# Changing a minibinder against a bacterial YHS domain protein

The target, a bacterial YHS domain-containing protein: MPVSRRTALALALAWALPLLAGLPAPARAGGPPVLVDGAGLALEGHDPVAYFVDHKPREGHPDLAVRHQGVTYRFASMANRDAFLADPDRYLPQYGGFCAMAASEGVKYPADPRRFTVVDDRLYLNYNTAAEKAWRKDIPGHIAQADAKWPKVIDQPVQGQ

The starting minibinder, 63 residues long: QSDIFEEMVEIILKHYKGKDPKEMRKAVKKYFEEQKKKNGDSEELEQDRAMMMFLLEMMEAEQ

This is the structural model for those sequences.
């Protein structure tokens, strides 16, 4: 019997590694420049300023929201909202909030807002703990690669959804 | 395209028993060079290559 794509993926997930979980369907026509949900909410509602001031992910409050360039961001406090409004580029995650390790390889892939690093006052996100571990092996090298590749990657379809 | 992607998953699975990420990476790179020679470059082939390298980086990090 021929093995279907779903069967091959299921076998890989069962035996190879959880890392093969979420392997995508074939590429789609171009995806969004910023990772958002169906309502246009970034970071799964996490506060982009909190990573810098609290050094941890914090969920934002639905009543403390700002639209910035068509994307909705939530904040855990009015102080964080006001800081963001004063200088949004300071707090916005690199690579549209997509996985930084994936971007360094040339892939547009979702990120977990709880998997973060702040490096030289810039916020980077990663898909999961494995992606973060790979990222941490050579952060400066991965930043250089992701920066070089992102101008092409931003226009590519999102994988892993 | 999806057929190339599935063939690459099979390459990874074939070499996984040895748990040698360098050999898995080498095999995948060889496969992509062969596909490039046979069918030429394409955006789809490059996206599949990039995805496989990302997956291999994560697998290596977990060892």
């Amino acid at each position: 019997m021929p093995v279907s794509r779903r069967t091959a993926l299921a076998l890989a997930l069962a035996w190879a590694l959880p890392l093969l979980a979420g392997l995508p369907a074939p590429a789609r026509a171009g995806g969004p420049p910023v990772l958002v949900d169906g309502a246009g909410l970034a970071l799964e509602g996490h506060d982009p300023v909190a990573y810098f001031v609290d050094h941890k992910p914090r969920e934002g409050h639905p009543d403390l929201a700002v639209r910035h360039q068509g994307v909705t961001y939530r904040f855990a406090s009015m102080a964080n909202r006001d800081a963001f409004l004063a200088d949004p580029d300071r707090y916005l995650p690199q690579y549209g909030g997509f996985c930084a390790m994936a971007a360094s390889e040339g892939v547009k892939y979702p990120a977990d807002p709880r998997r973060f690093t702040v490096v030289d006052d810039r916020l980077y996100l990663n898909y999961n703990t494995a992606a973060e571990k790979a990222w941490r092996k050579d952060i400066p090298g991965h930043i250089a690669q992701a920066d070089a590749k992102w101008p092409k990657v931003i226009d590519q379809p999102v994988q892993g959804q | 395209q999806s057929d190339i992607f599935e063939e690459m998953v099979e390459i990874i699975l074939k070499h996984y028993k040895g748990k040698d990420p360098k050999e898995m990476r080498k095999a995948v790179k060889k496969y992509f060079e062969e596909q490039k020679k046979k069918n030429g470059d394409s955006e789809e082939l490059e996206q599949d290559r990039a995805m496989m390298m990302f997956l291999l980086e994560m697998m290596e990090a977990e060892q």

The site combines target helix residues, including Met101, Ala102, Glu105, Ala130, Ala131, Lys133 and Ala134, with loop residues such as Cys99, Gly106, Val107 and Tyr109. The binder meets it mainly through helix 3.

All structures and outcomes here are computed predictions, with no experimental confirmation. Each mutant is made from, and compared with, the best design so far, called the reference. Changed residues always belong to the binder.

## Gln47 to Ile and Leu55 to Phe

Q: What is the expected effect of Ile47 and Phe55 on binding?

A: They are expected to enhance it. Both old helix 3 residues only graze the target. In a shifted pose, Ile47 rests against target Gln156, Pro157 and Gln159, and Phe55 meets target Tyr109. Better nonpolar packing probably helps, though neither change can be credited alone. This mutant becomes the reference.

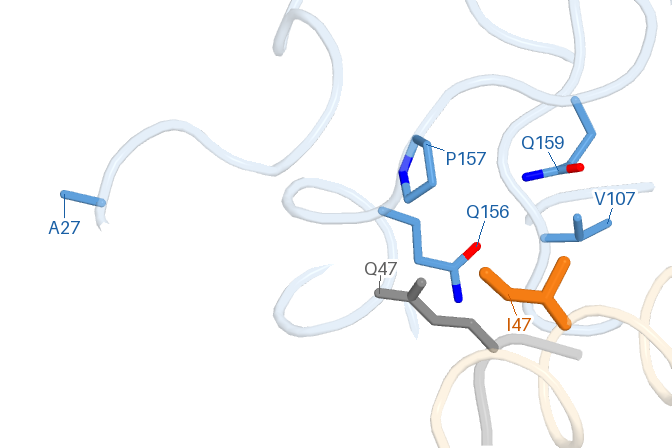
Gln47 to Ile, old side chain gray and new orange, with target Val107, Gln156, Pro157 and Gln159 in blue. Dashes in these pictures mark polar contacts in a single prediction; the text goes by what most predictions agree on, which may be fewer bonds.

## Ser2 to Asp and Met53 to Leu

Q: Do Asp2 and Leu53 weaken binding?

A: No, predicted binding looks about the same. Asp2, in helix 1, gains a hydrogen bond to target Tyr109, while Leu53, in helix 3, mostly loses methionine's contact with target Glu105. Gain and loss may cancel. The reference stays.

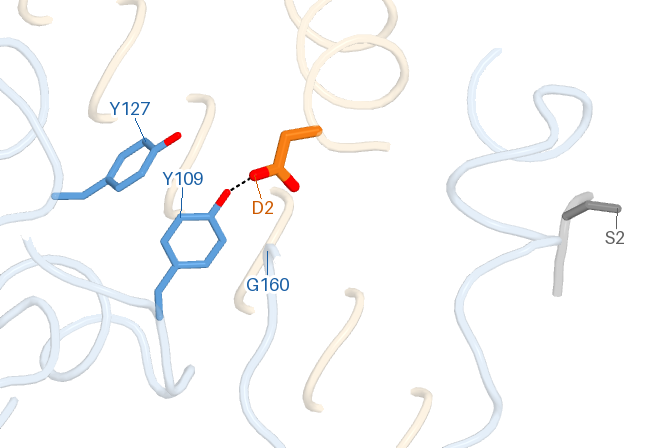
Ser2 to Asp with target Tyr109, Tyr127 and Gly160, the old binder overlaid on the new pose.

## Val9 to Ala, Asp48 to Gln and Glu57 to Lys

Q: Do Ala9, Gln48 and Lys57 improve or worsen binding?

A: They improve it, the prediction says. On helix 3, Glu57 sits near the equally negative target Glu105; Lys57 makes a salt bridge there and still lies against target Met101. Position 9 has no steady contact either way, and position 48 trades target Trp15 for a light touch on Leu23. Turning repulsion into attraction is the likeliest cause, though it is not isolated. All three changes enter the reference.

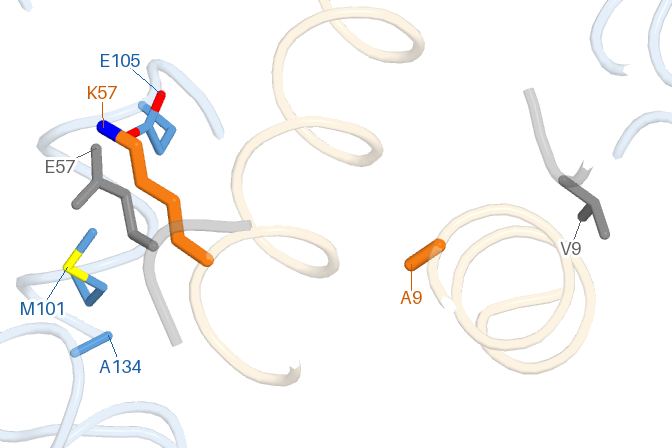
Glu57 to Lys and Val9 to Ala with target Met101, Glu105 and Ala134, the old binder overlaid on the new pose.

## Gln1 to Met, Ile12 to Phe and Ile47 to Arg

Q: Do Met1, Phe12 and Arg47 strengthen or weaken the complex?

A: They weaken the modelled complex. Arg47 keeps target Gln156 and Pro157 but loses Gln159, so a long, charged chain may fit this loop less well than isoleucine. Position 1 moves from target Pro24 to Leu20, and position 12 stays off the interface.

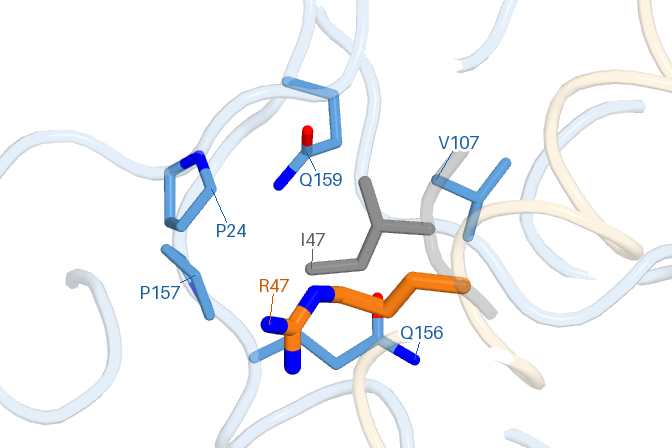
Ile47 to Arg with target Gln156, Pro157 and Gln159.

## Tyr31 to Met and Met53 to His

Q: If the binder carried Met31 and His53, would binding get stronger?

A: No, it is predicted to weaken instead. Met31 gives helix 2 new contacts with target Leu9 and Leu13. However, His53 only brushes target Glu105, and binder Arg49 loses its hydrogen bond to that residue's backbone. The Leu53 mutant tolerates similar losses, so they do not fully explain the drop.

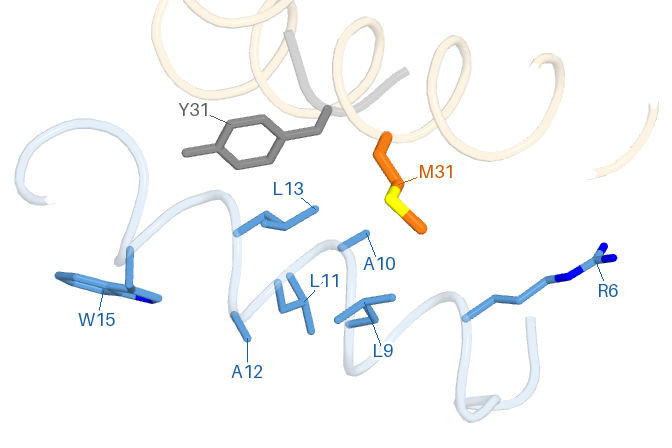
Tyr31 to Met with target Leu9, Leu13 and their neighbors.

## Phe54 to Glu and Lys57 to Ala

Q: What should Glu54 and Ala57 do to binding?

A: They are expected to diminish it greatly. In the reference, Phe54 nestles among target Cys99, Met101, Ala102, Glu105, Tyr109 and Ala131, while Lys57 pairs with Glu105. The mutant cannot be placed reliably, so its contacts are unknown. A carboxylate plausibly suits this largely nonpolar patch poorly, and alanine cannot form the salt bridge.

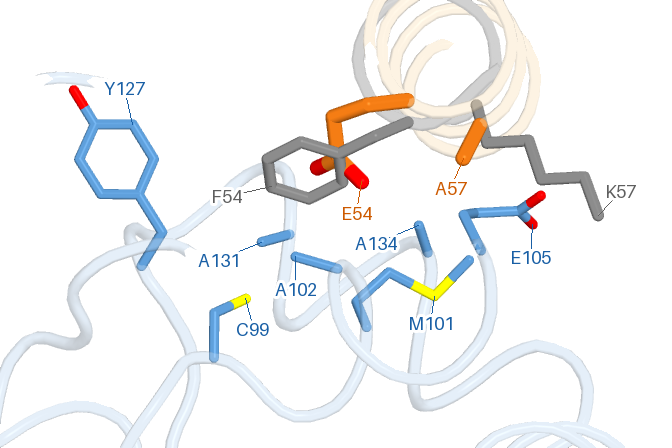
Phe54 to Glu and Lys57 to Ala, overlaid on the reference pose, with target Cys99, Met101, Ala102 and Glu105.

## Phe32 to Tyr, Ile47 to Tyr and Ala61 to His

Q: Do Tyr32, Tyr47 and His61 weaken binding?

A: Yes, predicted binding falls sharply. Of isoleucine's partners, Tyr47 keeps only target Gln156. His61 adds target Lys137 to alanine's Lys133 and Ala134, and position 32 remains away from the target. Bulky rings toward both ends of helix 3 may unseat it, since binder Ala50 and Glu62 also lose contacts.

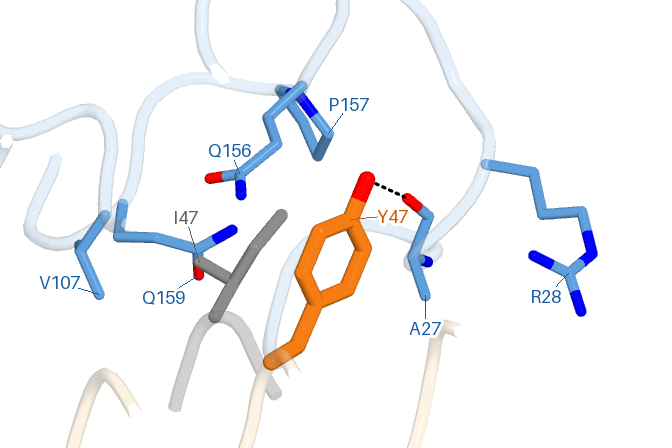
Ile47 to Tyr with target Val107, Gln156, Pro157 and Gln159.

## Glu43 to Leu and Phe55 to Gln

Q: Is binding better or worse with Leu43 and Gln55?

A: Worse, as computed. Position 43 gives up only faint contacts, but Gln55 merely skims target Tyr109, where the phenyl ring sits in the reference. Binder Met51 also leaves that tyrosine as the pose moves, suggesting that nonpolar cover there matters.

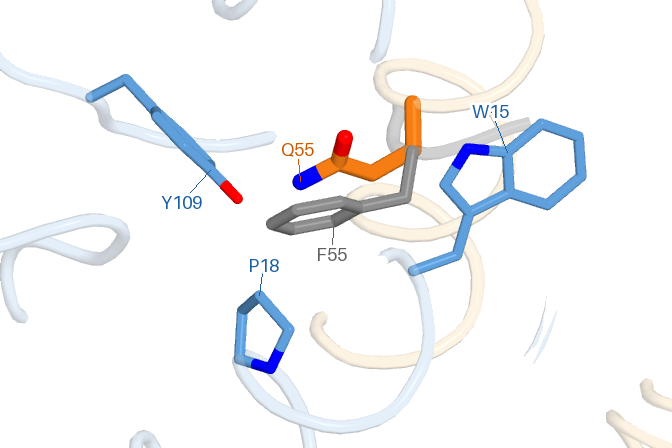
Phe55 to Gln with target Trp15, Pro18 and Tyr109, the old binder overlaid on the new pose.

## Met52 to Gly and Lys57 to Leu

Q: Do Gly52 and Leu57 strengthen or weaken the complex?

A: They are predicted to weaken it. Leu57 still touches target Met101 and Glu105 but has no charge for the salt bridge. Position 52 gains just a glancing contact with target Trp15, and flexible glycine may also destabilize helix 3.

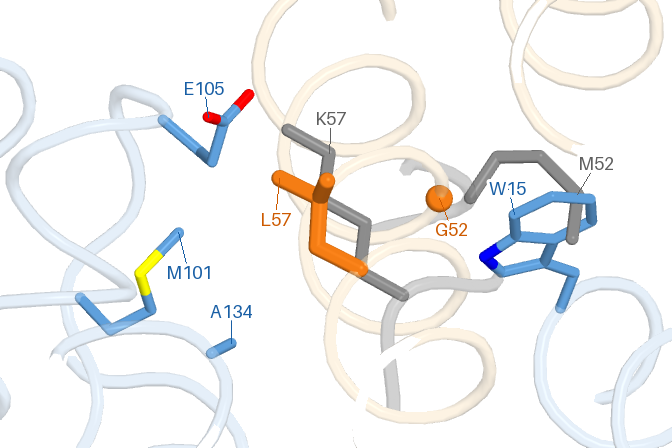
Lys57 to Leu and Met52 to Gly with target Trp15, Met101 and Glu105, the old binder overlaid on the new pose.

## Phe5 to Met, Tyr31 to Leu and Phe32 to Gln

Q: Would a binder with Met5, Leu31 and Gln32 hold on more tightly?

A: No, its modelled binding weakens. None of the original rings steadily touches the target, so they may support the binder's fold. Leu31 and Gln32 now reach target Leu11 and Trp15, and Met5 grazes target Ala14 and Leu17, but the altered pose separates binder Met51 from target Tyr109.

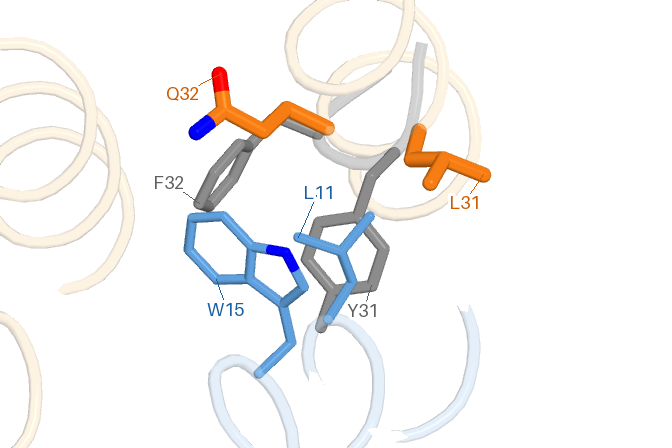
Tyr31 to Leu and Phe32 to Gln with target Leu11 and Trp15, the old binder overlaid on the new pose.

## Ala27 to Arg, Glu60 to Phe and Ala61 to Pro

Q: What effect is expected from Arg27, Phe60 and Pro61?

A: They are expected to diminish binding. Pro61 loses alanine's contacts with target Lys133 and Ala134, perhaps because proline distorts the end of helix 3. Phe60 drops a faint contact with target Lys137, and Arg27, in helix 2, only just reaches target Leu9.

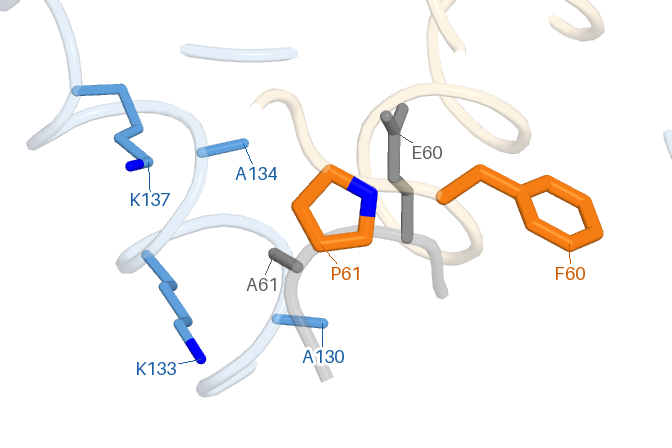
Ala61 to Pro and Glu60 to Phe with target Lys133, Ala134 and Lys137.

## Arg49 to Gln and Ala50 to Met

Q: Do Gln49 and Met50 weaken binding?

A: No, computed binding is roughly unchanged. Gln49 loses the backbone hydrogen bond to target Glu105 but also removes a positive charge near target Lys149, possibly an even trade. Met50 keeps target Gly106 and loses Val107. Neither change is carried forward.

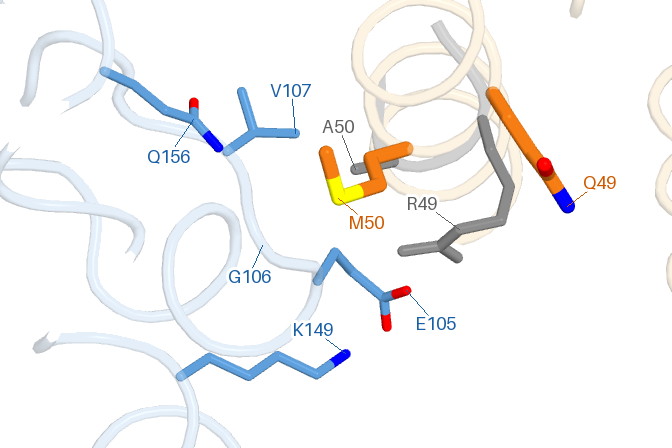
Ala50 to Met and Arg49 to Gln with target Glu105, Gly106, Val107 and Lys149.

## Gln35 to Val, Lys57 to Met and Ala61 to Glu

Q: Do Val35, Met57 and Glu61 improve or worsen binding?

A: They worsen predicted binding. Met57 preserves lysine's packing and adds target Ala134, but forfeits the salt bridge to target Glu105. Glu61 forms another with target Lys137, which apparently does not compensate. Position 35 stays clear of the target.

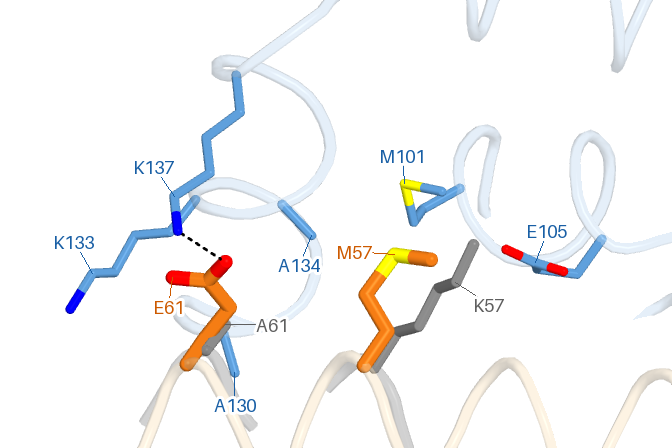
Ala61 to Glu and Lys57 to Met with target Met101, Glu105, Ala134 and Lys137.

## Met51 to Ile and Glu60 to Asp

Q: Is the complex stronger or weaker with Ile51 and Asp60?

A: Weaker, by prediction. Ile51 retains target Val107 and Gln159 but loses Tyr109, probably because the branched chain lacks methionine's reach. Asp60 turns a slight contact with target Lys137 into a salt bridge, which again fails to rescue the mutant.

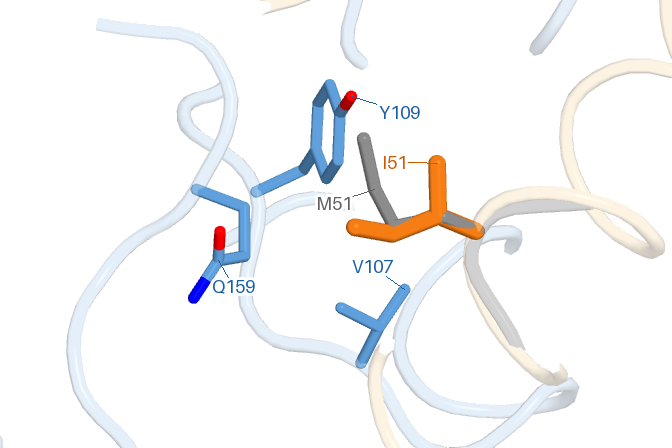
Met51 to Ile with target Val107, Tyr109 and Gln159.

## Ser2 to Trp, Phe54 to Val and Ala61 to Gln

Q: If the binder carried Trp2, Val54 and Gln61, would binding get stronger?

A: No, it is predicted to become much weaker. Val54 keeps target Ala102 and Glu105 but loses Cys99, Met101, Tyr109 and Ala131. Although Trp2 and Gln61 pick up target Gly160 and Ala130, valine seems too small to replace the ring.

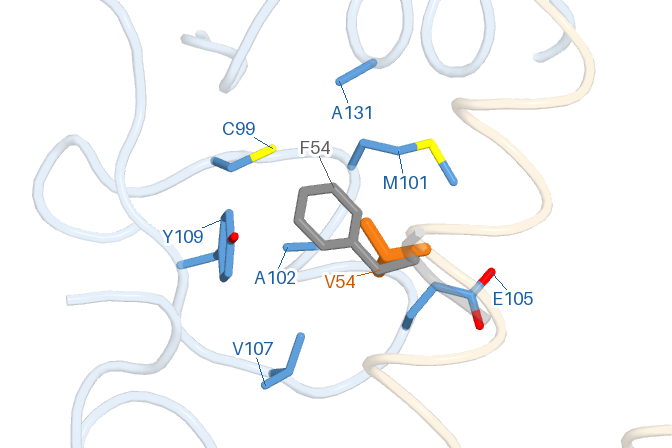
Phe54 to Val with target Cys99, Met101, Ala102, Glu105, Tyr109 and Ala131.

## Gln1 to Arg, Gln35 to Glu and Met51 to Glu

Q: How should Arg1, Glu35 and Glu51 affect binding?

A: They are expected to reduce it. Glu51 hydrogen-bonds to target Tyr109 but leaves Val107 and Gln159, suggesting that a polar bond is a poor substitute for methionine's broad packing. Position 1 slides from target Pro24 to Leu23, and position 35 still has no steady partner.

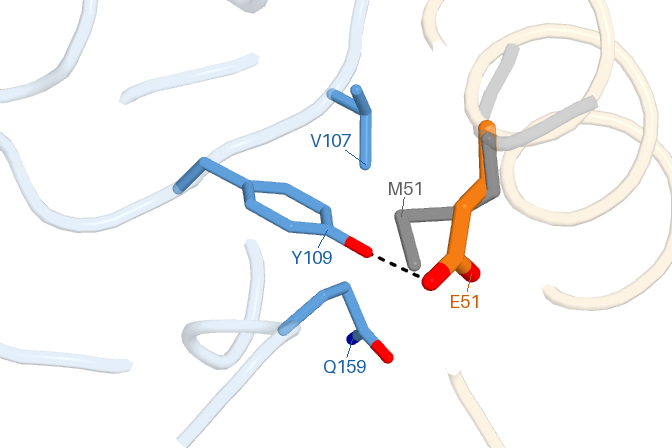
Met51 to Glu with target Val107, Tyr109 and Gln159.

## Ile4 to Lys and Ala50 to Glu

Q: Do Lys4 and Glu50 weaken binding?

A: Yes, in the prediction they do. Glu50 keeps target Gly106 and loses Val107, just as the tolerated Met50 does, so charge is a likelier problem than size. Position 4 stays off the target, though lysine there could disturb the binder's fold.

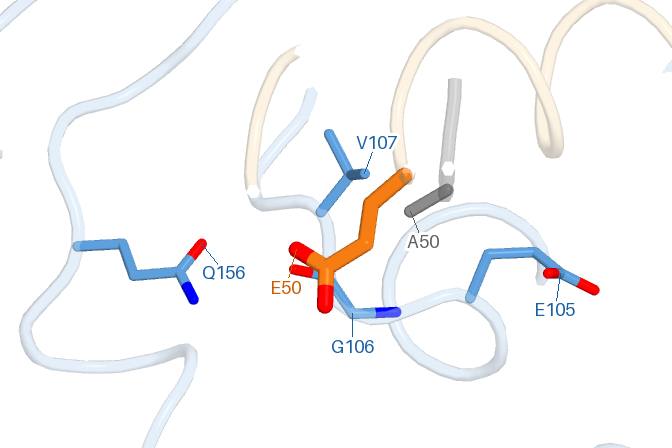
Ala50 to Glu with target Glu105, Gly106 and Val107.

## Phe32 to Ile, Glu43 to Arg and Glu60 to Thr

Q: Do Ile32, Arg43 and Thr60 improve or worsen binding?

A: They worsen modelled binding considerably. Where Glu43 skims target Gln156 and Pro157, Arg43 hydrogen-bonds to the backbone of target Asp155. The binder repositions, and its Arg49 and Met53 let go of target Glu105. Contacts at positions 32 and 60 are unchanged, and the size of the drop remains unexplained.

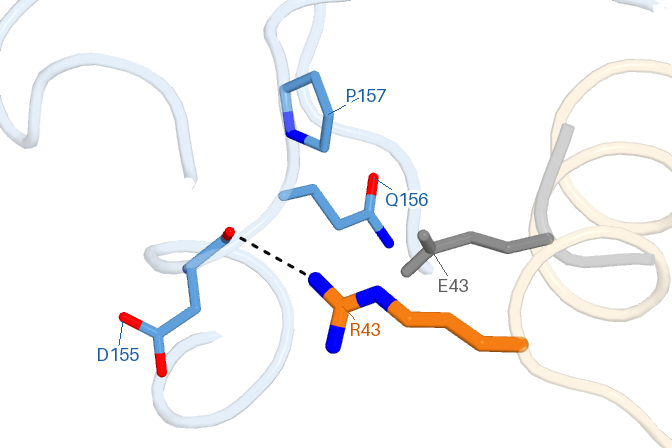
Glu43 to Arg with target Asp155, Gln156 and Pro157.

## What this target wants from a binder

The best design overall: QSDIFEEMAEIILKHYKGKDPKEMRKAVKKYFEEQKKKNGDSEELEIQRAMMMFFLKMMEAEQ

It carries Val9 to Ala, Gln47 to Ile, Asp48 to Gln, Leu55 to Phe and Glu57 to Lys. Its predicted binding is far better than the starting design's, and its interface is modelled with confidence.

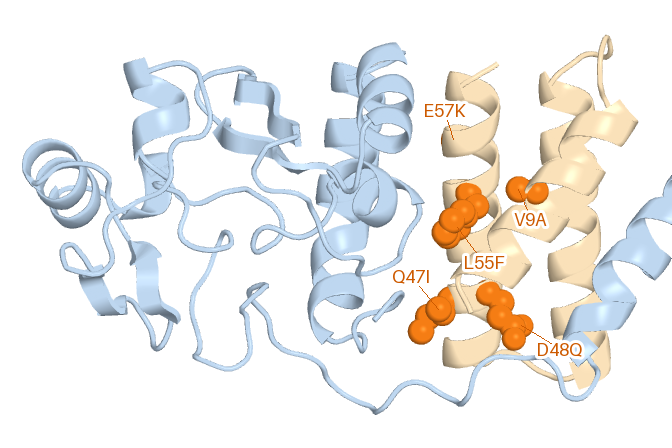
The final complex, target pale blue and binder pale orange, with side chains that differ from the start as orange spheres.

Every mutant combines changes, so preferences at single positions are inferences. The predictions favor an interface carried by binder helix 3, with a large aromatic ring at 54 against the target patch around Met101 and Ala102, and a positive lysine at 57 beside target Glu105. They also favor a branched nonpolar residue at 47 by target Pro157, a long, flexible methionine at 51 spanning target Val107, Tyr109 and Gln159, and an aromatic ring at 55 on that same tyrosine. Alanine suits binder positions 50 and 61, while 49 and 53 appear more tolerant.

The predictions disfavor acidic residues at binder positions 50, 51 and 54, a small side chain at 54, arginine or tyrosine at 47, loss of the positive charge at 57, and glycine or proline in helix 3. New contacts with the target's N-terminal stretch or Lys137 do not appear to repay a disturbed central interface.